The target is a bacterial acylphosphatase, a small enzyme that hydrolyzes acyl phosphates. The site combines a face of its β-sheet with a leucine- and proline-rich stretch near the C-terminus, with charged residues alongside.

Target sequence: MQPHDENAPIEHRLVRVRGLVQGVGFRASCMRHARAHGIAGWVRNCRDGSVEALLQGSPQQLAQMCDWLRHGVPGARVEGLEQSVVHAPSLPLEGFDILPAA

The starting design is a helical minibinder of 81 residues: SEEQREVRRKMREFRKLSLEEKKEEVRRAVRRLLKVVDEPDWGRFLRDILRSLGKEFDDEDLDGLFKYLLYLMVVYPEANQ

Computed backbone of the complex, before any changes:
Amino acid sequence: MQPHDENAPIEHRLVRVRGLVQGVGFRASCMRHARAHGIAGWVRNCRDGSVEALLQGSPQQLAQMCDWLRHGVPGARVEGLEQSVVHAPSLPLEGFDILPAA
Amino acid sequence: SEEQREVRRKMREFRKLSLEEKKEEVRRAVRRLLKVVDEPDWGRFLRDILRSLGKEFDDEDLDGLFKYLLYLMVVYPEANQ
């Protein structure tokens, strides 16, 4: 049984993805996958060509999400993924959204 | 939760604002957060917002953005002081 049931700790990761990741449906795929797996947060394009996302979920959910972001997005070629755990209370965000480009 | 209900209440009021009033509320929230945020990634996120507010945002873009800023203020409650 996975330890992240109703009482699993909530973690926030800020993720930056580089490579061929804009113009290939990356944000839509990210949003769809996050929603399907109960991950809250947001994703946006950045002016330098990268994609940035905030992910909220259990440590296991977020590890799996980042692995999927590295390898699983159709049409994308991910050349790098940087992540950091950010400090936040265990306040559940509602939903997963695409935010305006930065 | 009580914090989620408060965010929804504040969003209801925010959505009533004109575009210029929304931009001003976003700018104020970002400046308050910048005074207390000590994480480099959040600081960069917030400074990017200030740089972008002179550009064309529609009302829907500002609503999503302000909702997220309200959640950051739950994380950094000192921004409400």

All structures and outcomes here are computed predictions, and none comes from an experiment. Each design is made from, and compared with, the best design so far. Residues belong to the binder unless marked as the target's.

## Valines at 45 and 67

What do Phe45→Val and Lys67→Val do? Together they are predicted to be harmful. Phe45 lies against target Trp42 and Arg44, while Lys67 forms a salt bridge with target Asp97. Short, uncharged valine probably replaces neither, but this design cannot be placed reliably on the target.

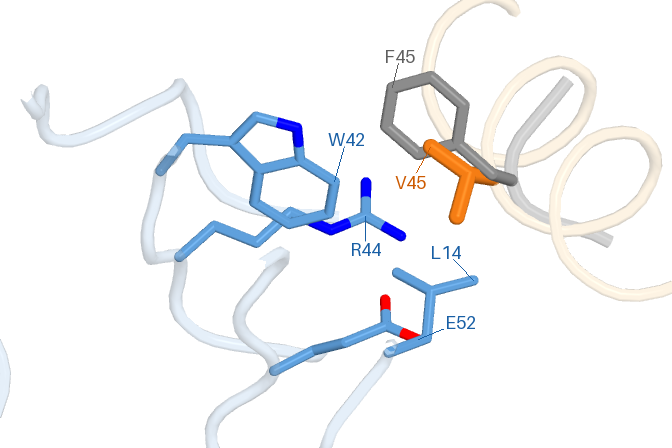
Phe45→Val, with the old side chain gray, the new one orange, and target Leu14, Trp42, Arg44 and Glu52 blue. In every panel, a dashed line is a polar contact in that particular model; the text goes by what most predictions agree on, which may be fewer bonds.

## Two aspartates

How do Asp41→Val and Asp61→Ser fare? They are predicted to be strongly beneficial, and both carry forward. Asp61 only grazes target Pro100, whereas serine settles against target Leu99 and Pro100, a nonpolar patch that may prefer an uncharged neighbor. Val41 makes less contact with target Leu14 than aspartate does. Neither change can be credited alone.

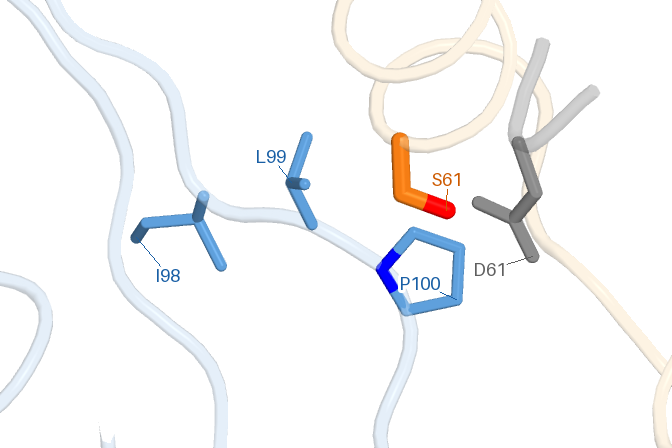
Asp61→Ser beside target Ile98, Leu99 and Pro100.

## Positions 41 and 45

What about Val41→Asp with Phe45→His? This pair is predicted to be highly deleterious. Phe45 touches target Trp42, Arg44 and Leu99, but the smaller, more polar histidine keeps only the tryptophan. Asp41 finds no lasting contact.

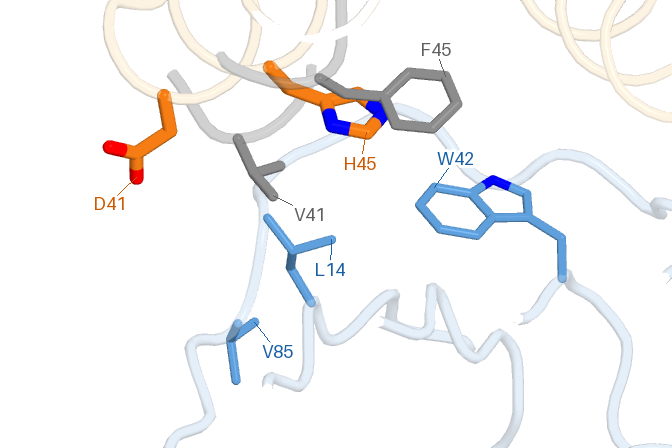
Phe45→His and Val41→Asp near target Leu14, Trp42 and Val85, with the old binder overlaid on the new pose.

## Two glutamates

How does the site respond to Phe57→Glu and Tyr68→Glu? They are predicted to be very harmful. Position 57 still touches target Pro100. Tyr68 spans target Trp42, Leu54 and Leu93, and glutamate loses both leucines, plausibly because a carboxylate suits this hydrophobic surface poorly.

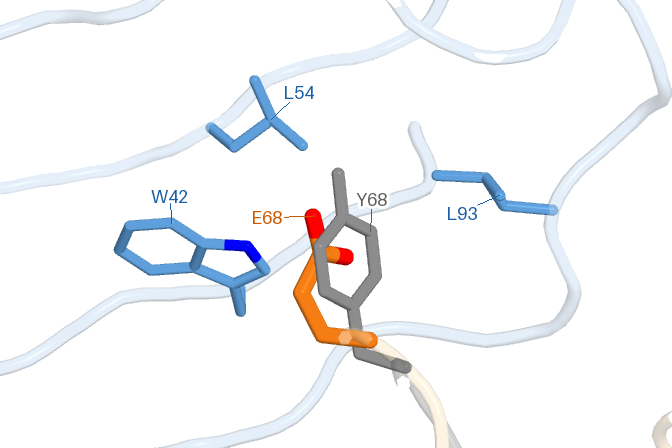
Tyr68→Glu with target Trp42, Leu54 and Leu93.

## Within helix 4

Do Leu65→Val and Lys67→Arg matter? They are predicted to be strongly deleterious. Valine scarcely reaches target Leu99 and Pro100, where leucine rests. Arginine keeps the salt bridge to target Asp97 but loses lysine's hydrogen bond to the backbone of target Glu94.

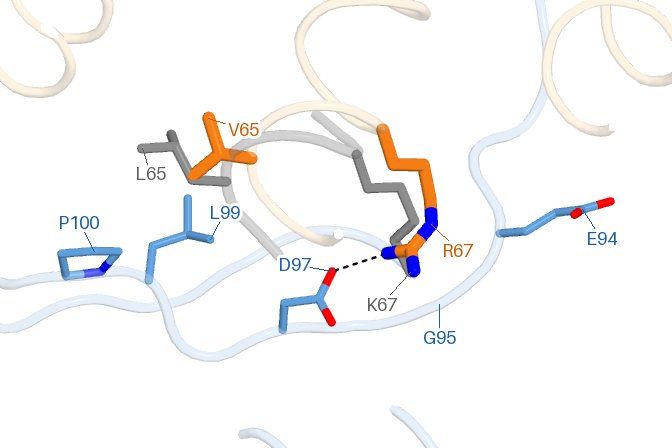
Lys67→Arg and Leu65→Val near target Glu94, Asp97, Leu99 and Pro100.

## Positions 8 and 65

What follows from Arg8→Thr and Leu65→Ile? The predicted effect is very harmful. Threonine gives up the salt bridge to target Glu94, and isoleucine keeps target Pro100 but loses target Leu99. Isoleucine matches leucine in size, so shape may matter here.

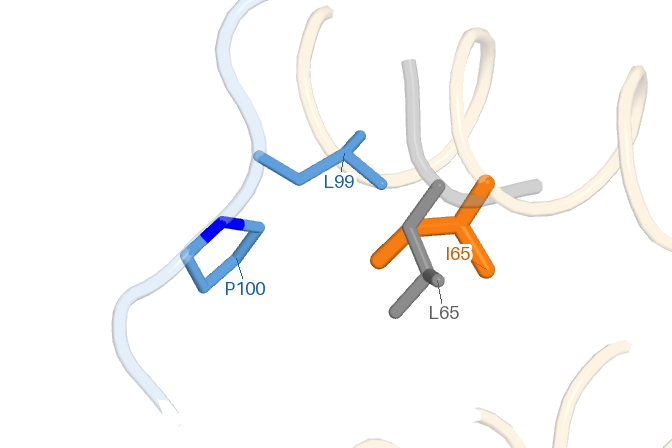
Leu65→Ile beside target Leu99 and Pro100.

## Positions 26 and 42

What happens with Val26→Ile and Trp42→Asp? They are predicted to be neutral and are not kept. Position 26 has no stable target contact either way. Asp42 loses tryptophan's contact with target Leu54, perhaps offset as Val41 meets target Leu14 and Tyr71 hydrogen-bonds to target His12.

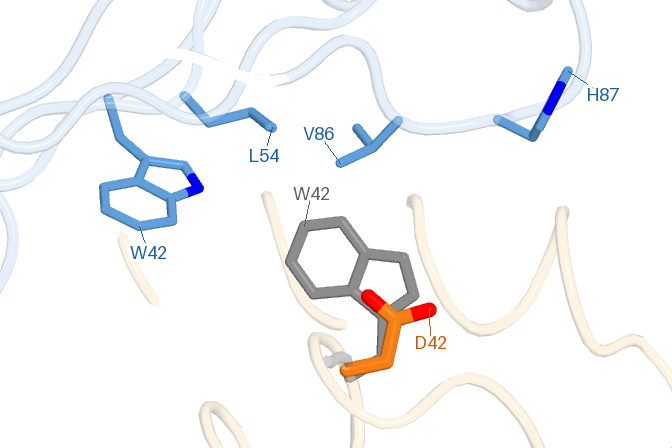
Binder Trp42→Asp near target Trp42, Leu54, Val86 and His87.

## Charges on helix 1

How do Glu3→Asp and Arg8→Lys compare? They are predicted to be highly deleterious, despite preserving both charges. Lysine still pairs with target Glu94, but the shorter aspartate loses target Leu91, and Ser61 slips off target Leu99. Reach may count alongside charge.

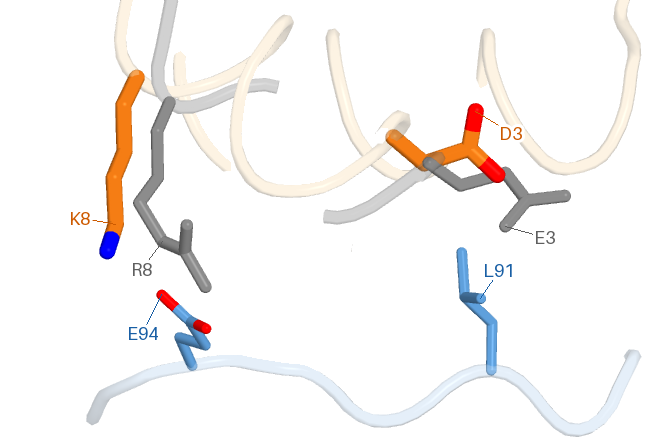
Arg8→Lys and Glu3→Asp with target Leu91 and Glu94.

## Positions 4 and 71

What comes of Gln4→Glu and Tyr71→His? Together they are predicted to be very harmful. Glu4 keeps target Leu91 but loses target Glu94 and the hydrogen bond to target Pro92's backbone, which a carboxylate cannot donate. His71 retains target Leu91 and Leu93, but lacks tyrosine's packing against target Pro89 and its backbone hydrogen bonds.

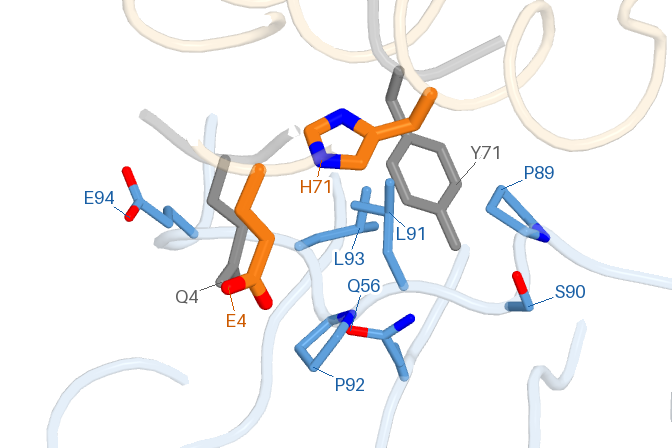
Tyr71→His and Gln4→Glu along target Pro89 to Glu94.

## Positions 42 and 71

And if Tyr71→His accompanies Trp42→Asp? This pair is predicted to be harmless, though it is not kept. Asp42 again lacks a lasting contact, while His71 touches target Leu91 and Leu93 and hydrogen-bonds to target Pro92's backbone. Histidine is tolerated here, casting suspicion on Glu4 in the previous design.

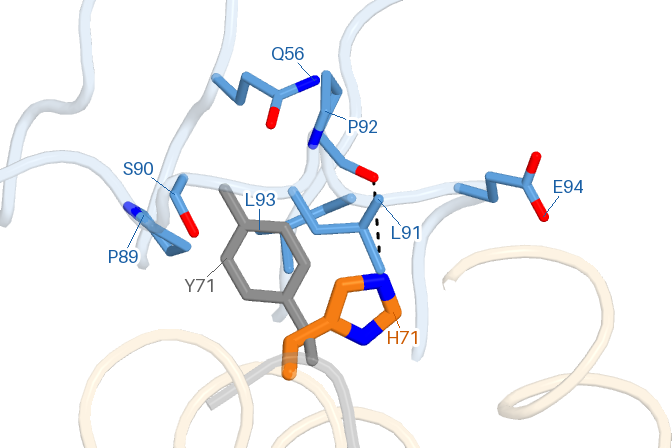
Tyr71→His near target Pro89, Leu91, Pro92 and Leu93.

## Positions 49 and 75

What do Ile49→Ala and Val75→Tyr do? They are predicted to be helpful, and both join the best design so far. Valine touches only target Pro89, while tyrosine also covers target His87 and Ala88. That broader packing is a plausible cause, although position 49, with no stable target contact before or after, could contribute indirectly.

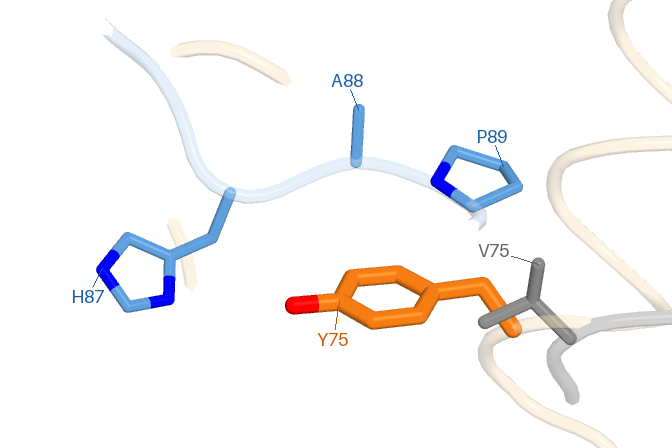
Val75→Tyr beside target His87, Ala88 and Pro89.

## Positions 44 and 72

How do Arg44→Glu and Leu72→Val fare? They are predicted to be deleterious. Binder Arg44 sits near the like charges of target Arg16 and Arg44, but also bridges to target Glu52. Glutamate forms no lasting pair with either arginine, and valine loses leucine's contact with target Pro89.

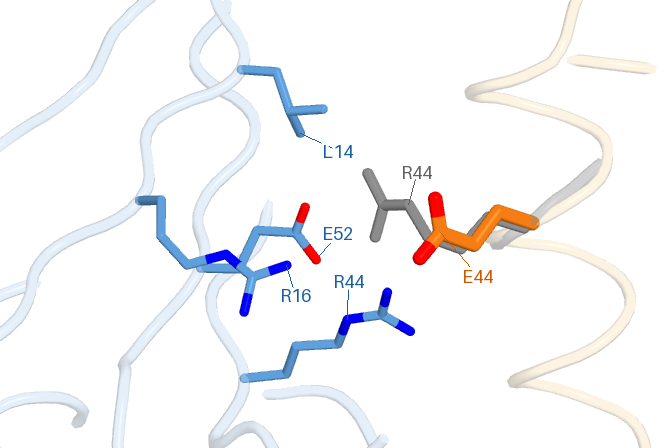
Binder Arg44→Glu near target Leu14, Arg16, Arg44 and Glu52.

## Positions 45 and 75

What about Phe45→Asp with Tyr75→Val? The combination is predicted to be harmful. Asp45 trades broad aromatic packing for a salt bridge to target Arg44. Val75 touches target Pro89 and Leu91 but leaves target His87 and Ala88. The new contacts apparently do not repay the losses.

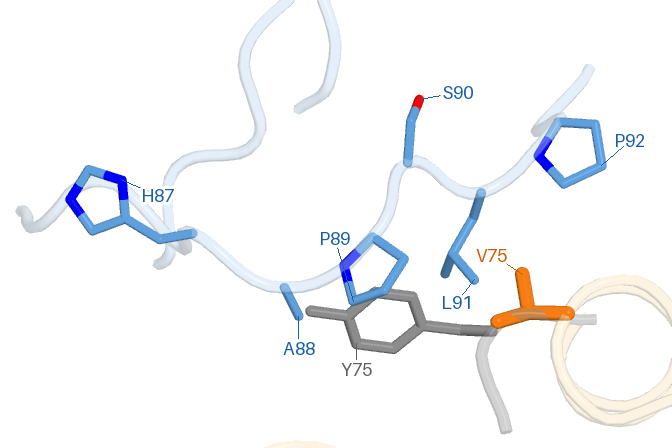
Tyr75→Val along target His87 to Pro92.

## Within helix 3

What is the effect of Phe45→Leu and Ser52→Trp? It is predicted to be strongly deleterious. Trp52 rests on target Pro100, which serine only brushes, but Leu45 retains just target Trp42. Hydrophobicity alone may not replace phenylalanine's broad ring.

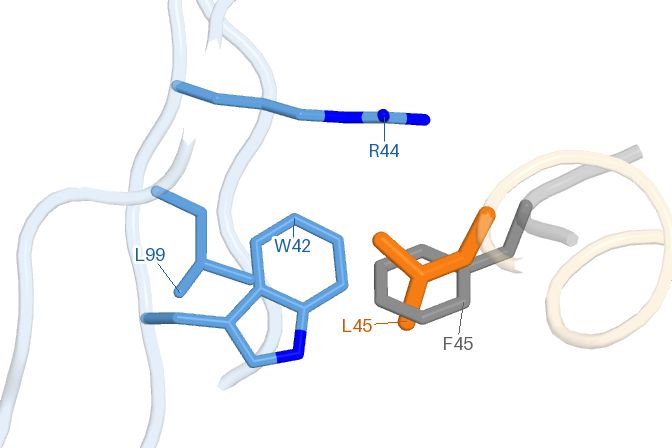
Phe45→Leu with target Trp42, Arg44 and Leu99.

## Positions 4 and 75

How does Gln4→Glu combine with Tyr75→Val? The result is predicted to be harmful. Glu4 loses the backbone hydrogen bond and merely skims target Leu91 and Pro92, while Val75 reaches only target Pro89. Both reduce contact with the same loop.

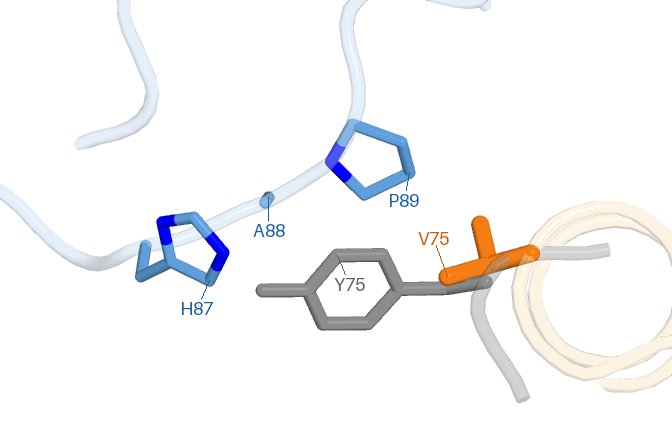
Tyr75→Val beside target His87, Ala88 and Pro89.

## Two tryptophans

What do Ser1→Trp and Ser61→Trp bring? They are predicted to be very harmful. Trp1 packs more fully against target Leu91, and Trp61 adds target Ile98 to serine's contacts. However, Tyr68 shifts off target Leu54 and Leu72 off target Pro89, suggesting that the bulk disturbs packing elsewhere.

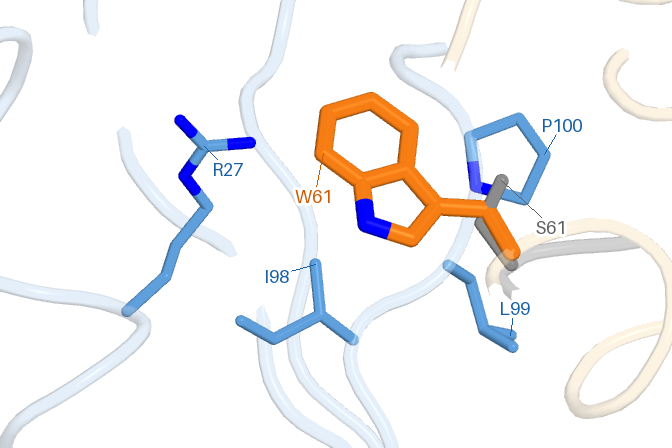
Ser61→Trp near target Arg27, Ile98, Leu99 and Pro100.

## Neighbors at 67 and 68

What happens with Lys67→Arg and Tyr68→Val? They are predicted to be highly deleterious. This time arginine preserves lysine's bonds to target Glu94 and Asp97. Val68 keeps target Trp42 but loses target Leu54 and Leu93, as glutamate does, making the missing ring the likelier cause.

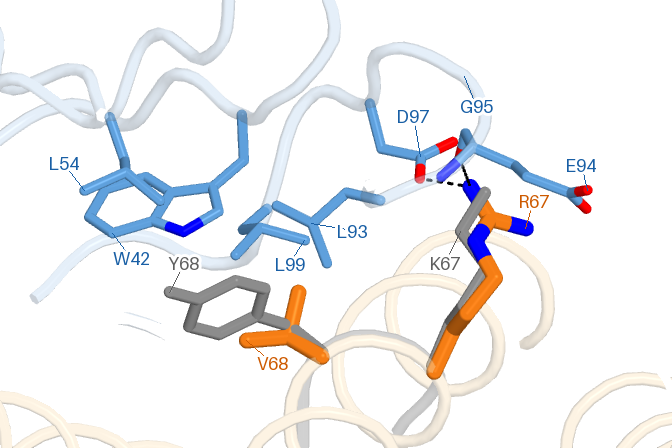
Tyr68→Val and Lys67→Arg near target Trp42, Leu54, Leu93, Glu94 and Asp97.

## Aromatics at 65 and 71

How do Leu65→Phe and Tyr71→Trp fare? Their predicted effect is very harmful. Position 65 moves from target Pro100 to target Leu99. Trp71 spreads onto target His12, Leu54, Ala88 and Pro89, while Tyr68 loses target Leu54. The larger ring may displace its neighbor, but the contacts offer no clear explanation.

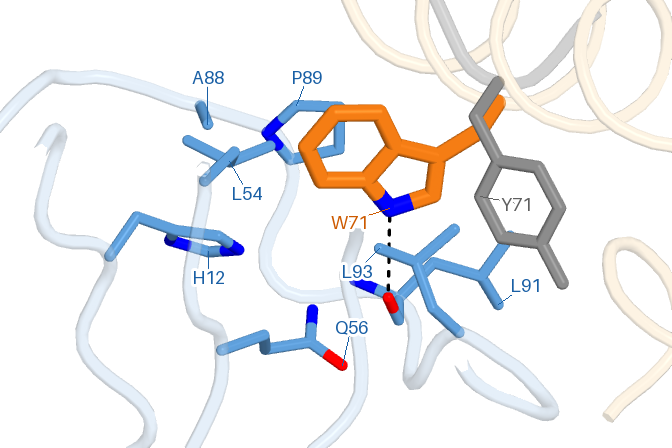
Tyr71→Trp among target His12, Leu54, Ala88, Pro89, Leu91 and Leu93.

## What the predictions favor

The best design overall carries Asp41→Val, Ile49→Ala, Asp61→Ser and Val75→Tyr, together predicted to be strongly beneficial relative to the start, with a confidently modelled interface.

Its sequence: SEEQREVRRKMREFRKLSLEEKKEEVRRAVRRLLKVVDEPVWGRFLRDALRSLGKEFDDESLDGLFKYLLYLMVYYPEANQ

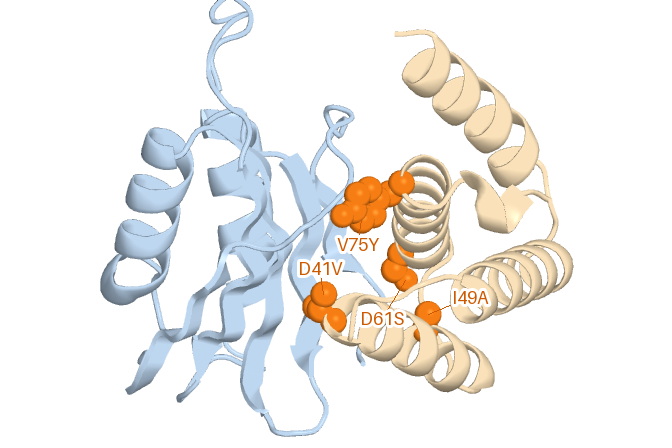
The final complex, with the target pale blue, the binder pale orange, and side chains that differ from the start as orange spheres.

Because the changes come in pairs, preferences at single positions remain inferences. The predictions favor an aromatic center: Phe45 against target Trp42, Arg44 and Leu99, and Tyr68 across target Trp42, Leu54 and Leu93. Along the target loop from His87 to Glu94, they favor tyrosine at 75, tyrosine or possibly histidine at 71, and a hydrogen-bonding glutamine at 4. Beside target Leu99 and Pro100, they favor small, uncharged Ser61 and leucine at 65. Salt bridges complete the interface, from binder Arg8, Arg44 and Lys67 to target Glu94, Glu52 and Asp97, respectively.

Binder Trp42 appears replaceable. The predictions argue against smaller or charged side chains at 45 and 68, glutamate at 4, and tryptophan at 61 or 71. Even conservative swaps at 3, 8, 65 and 67 are best avoided, since the modelled fit seems to depend on length and shape as well as chemistry.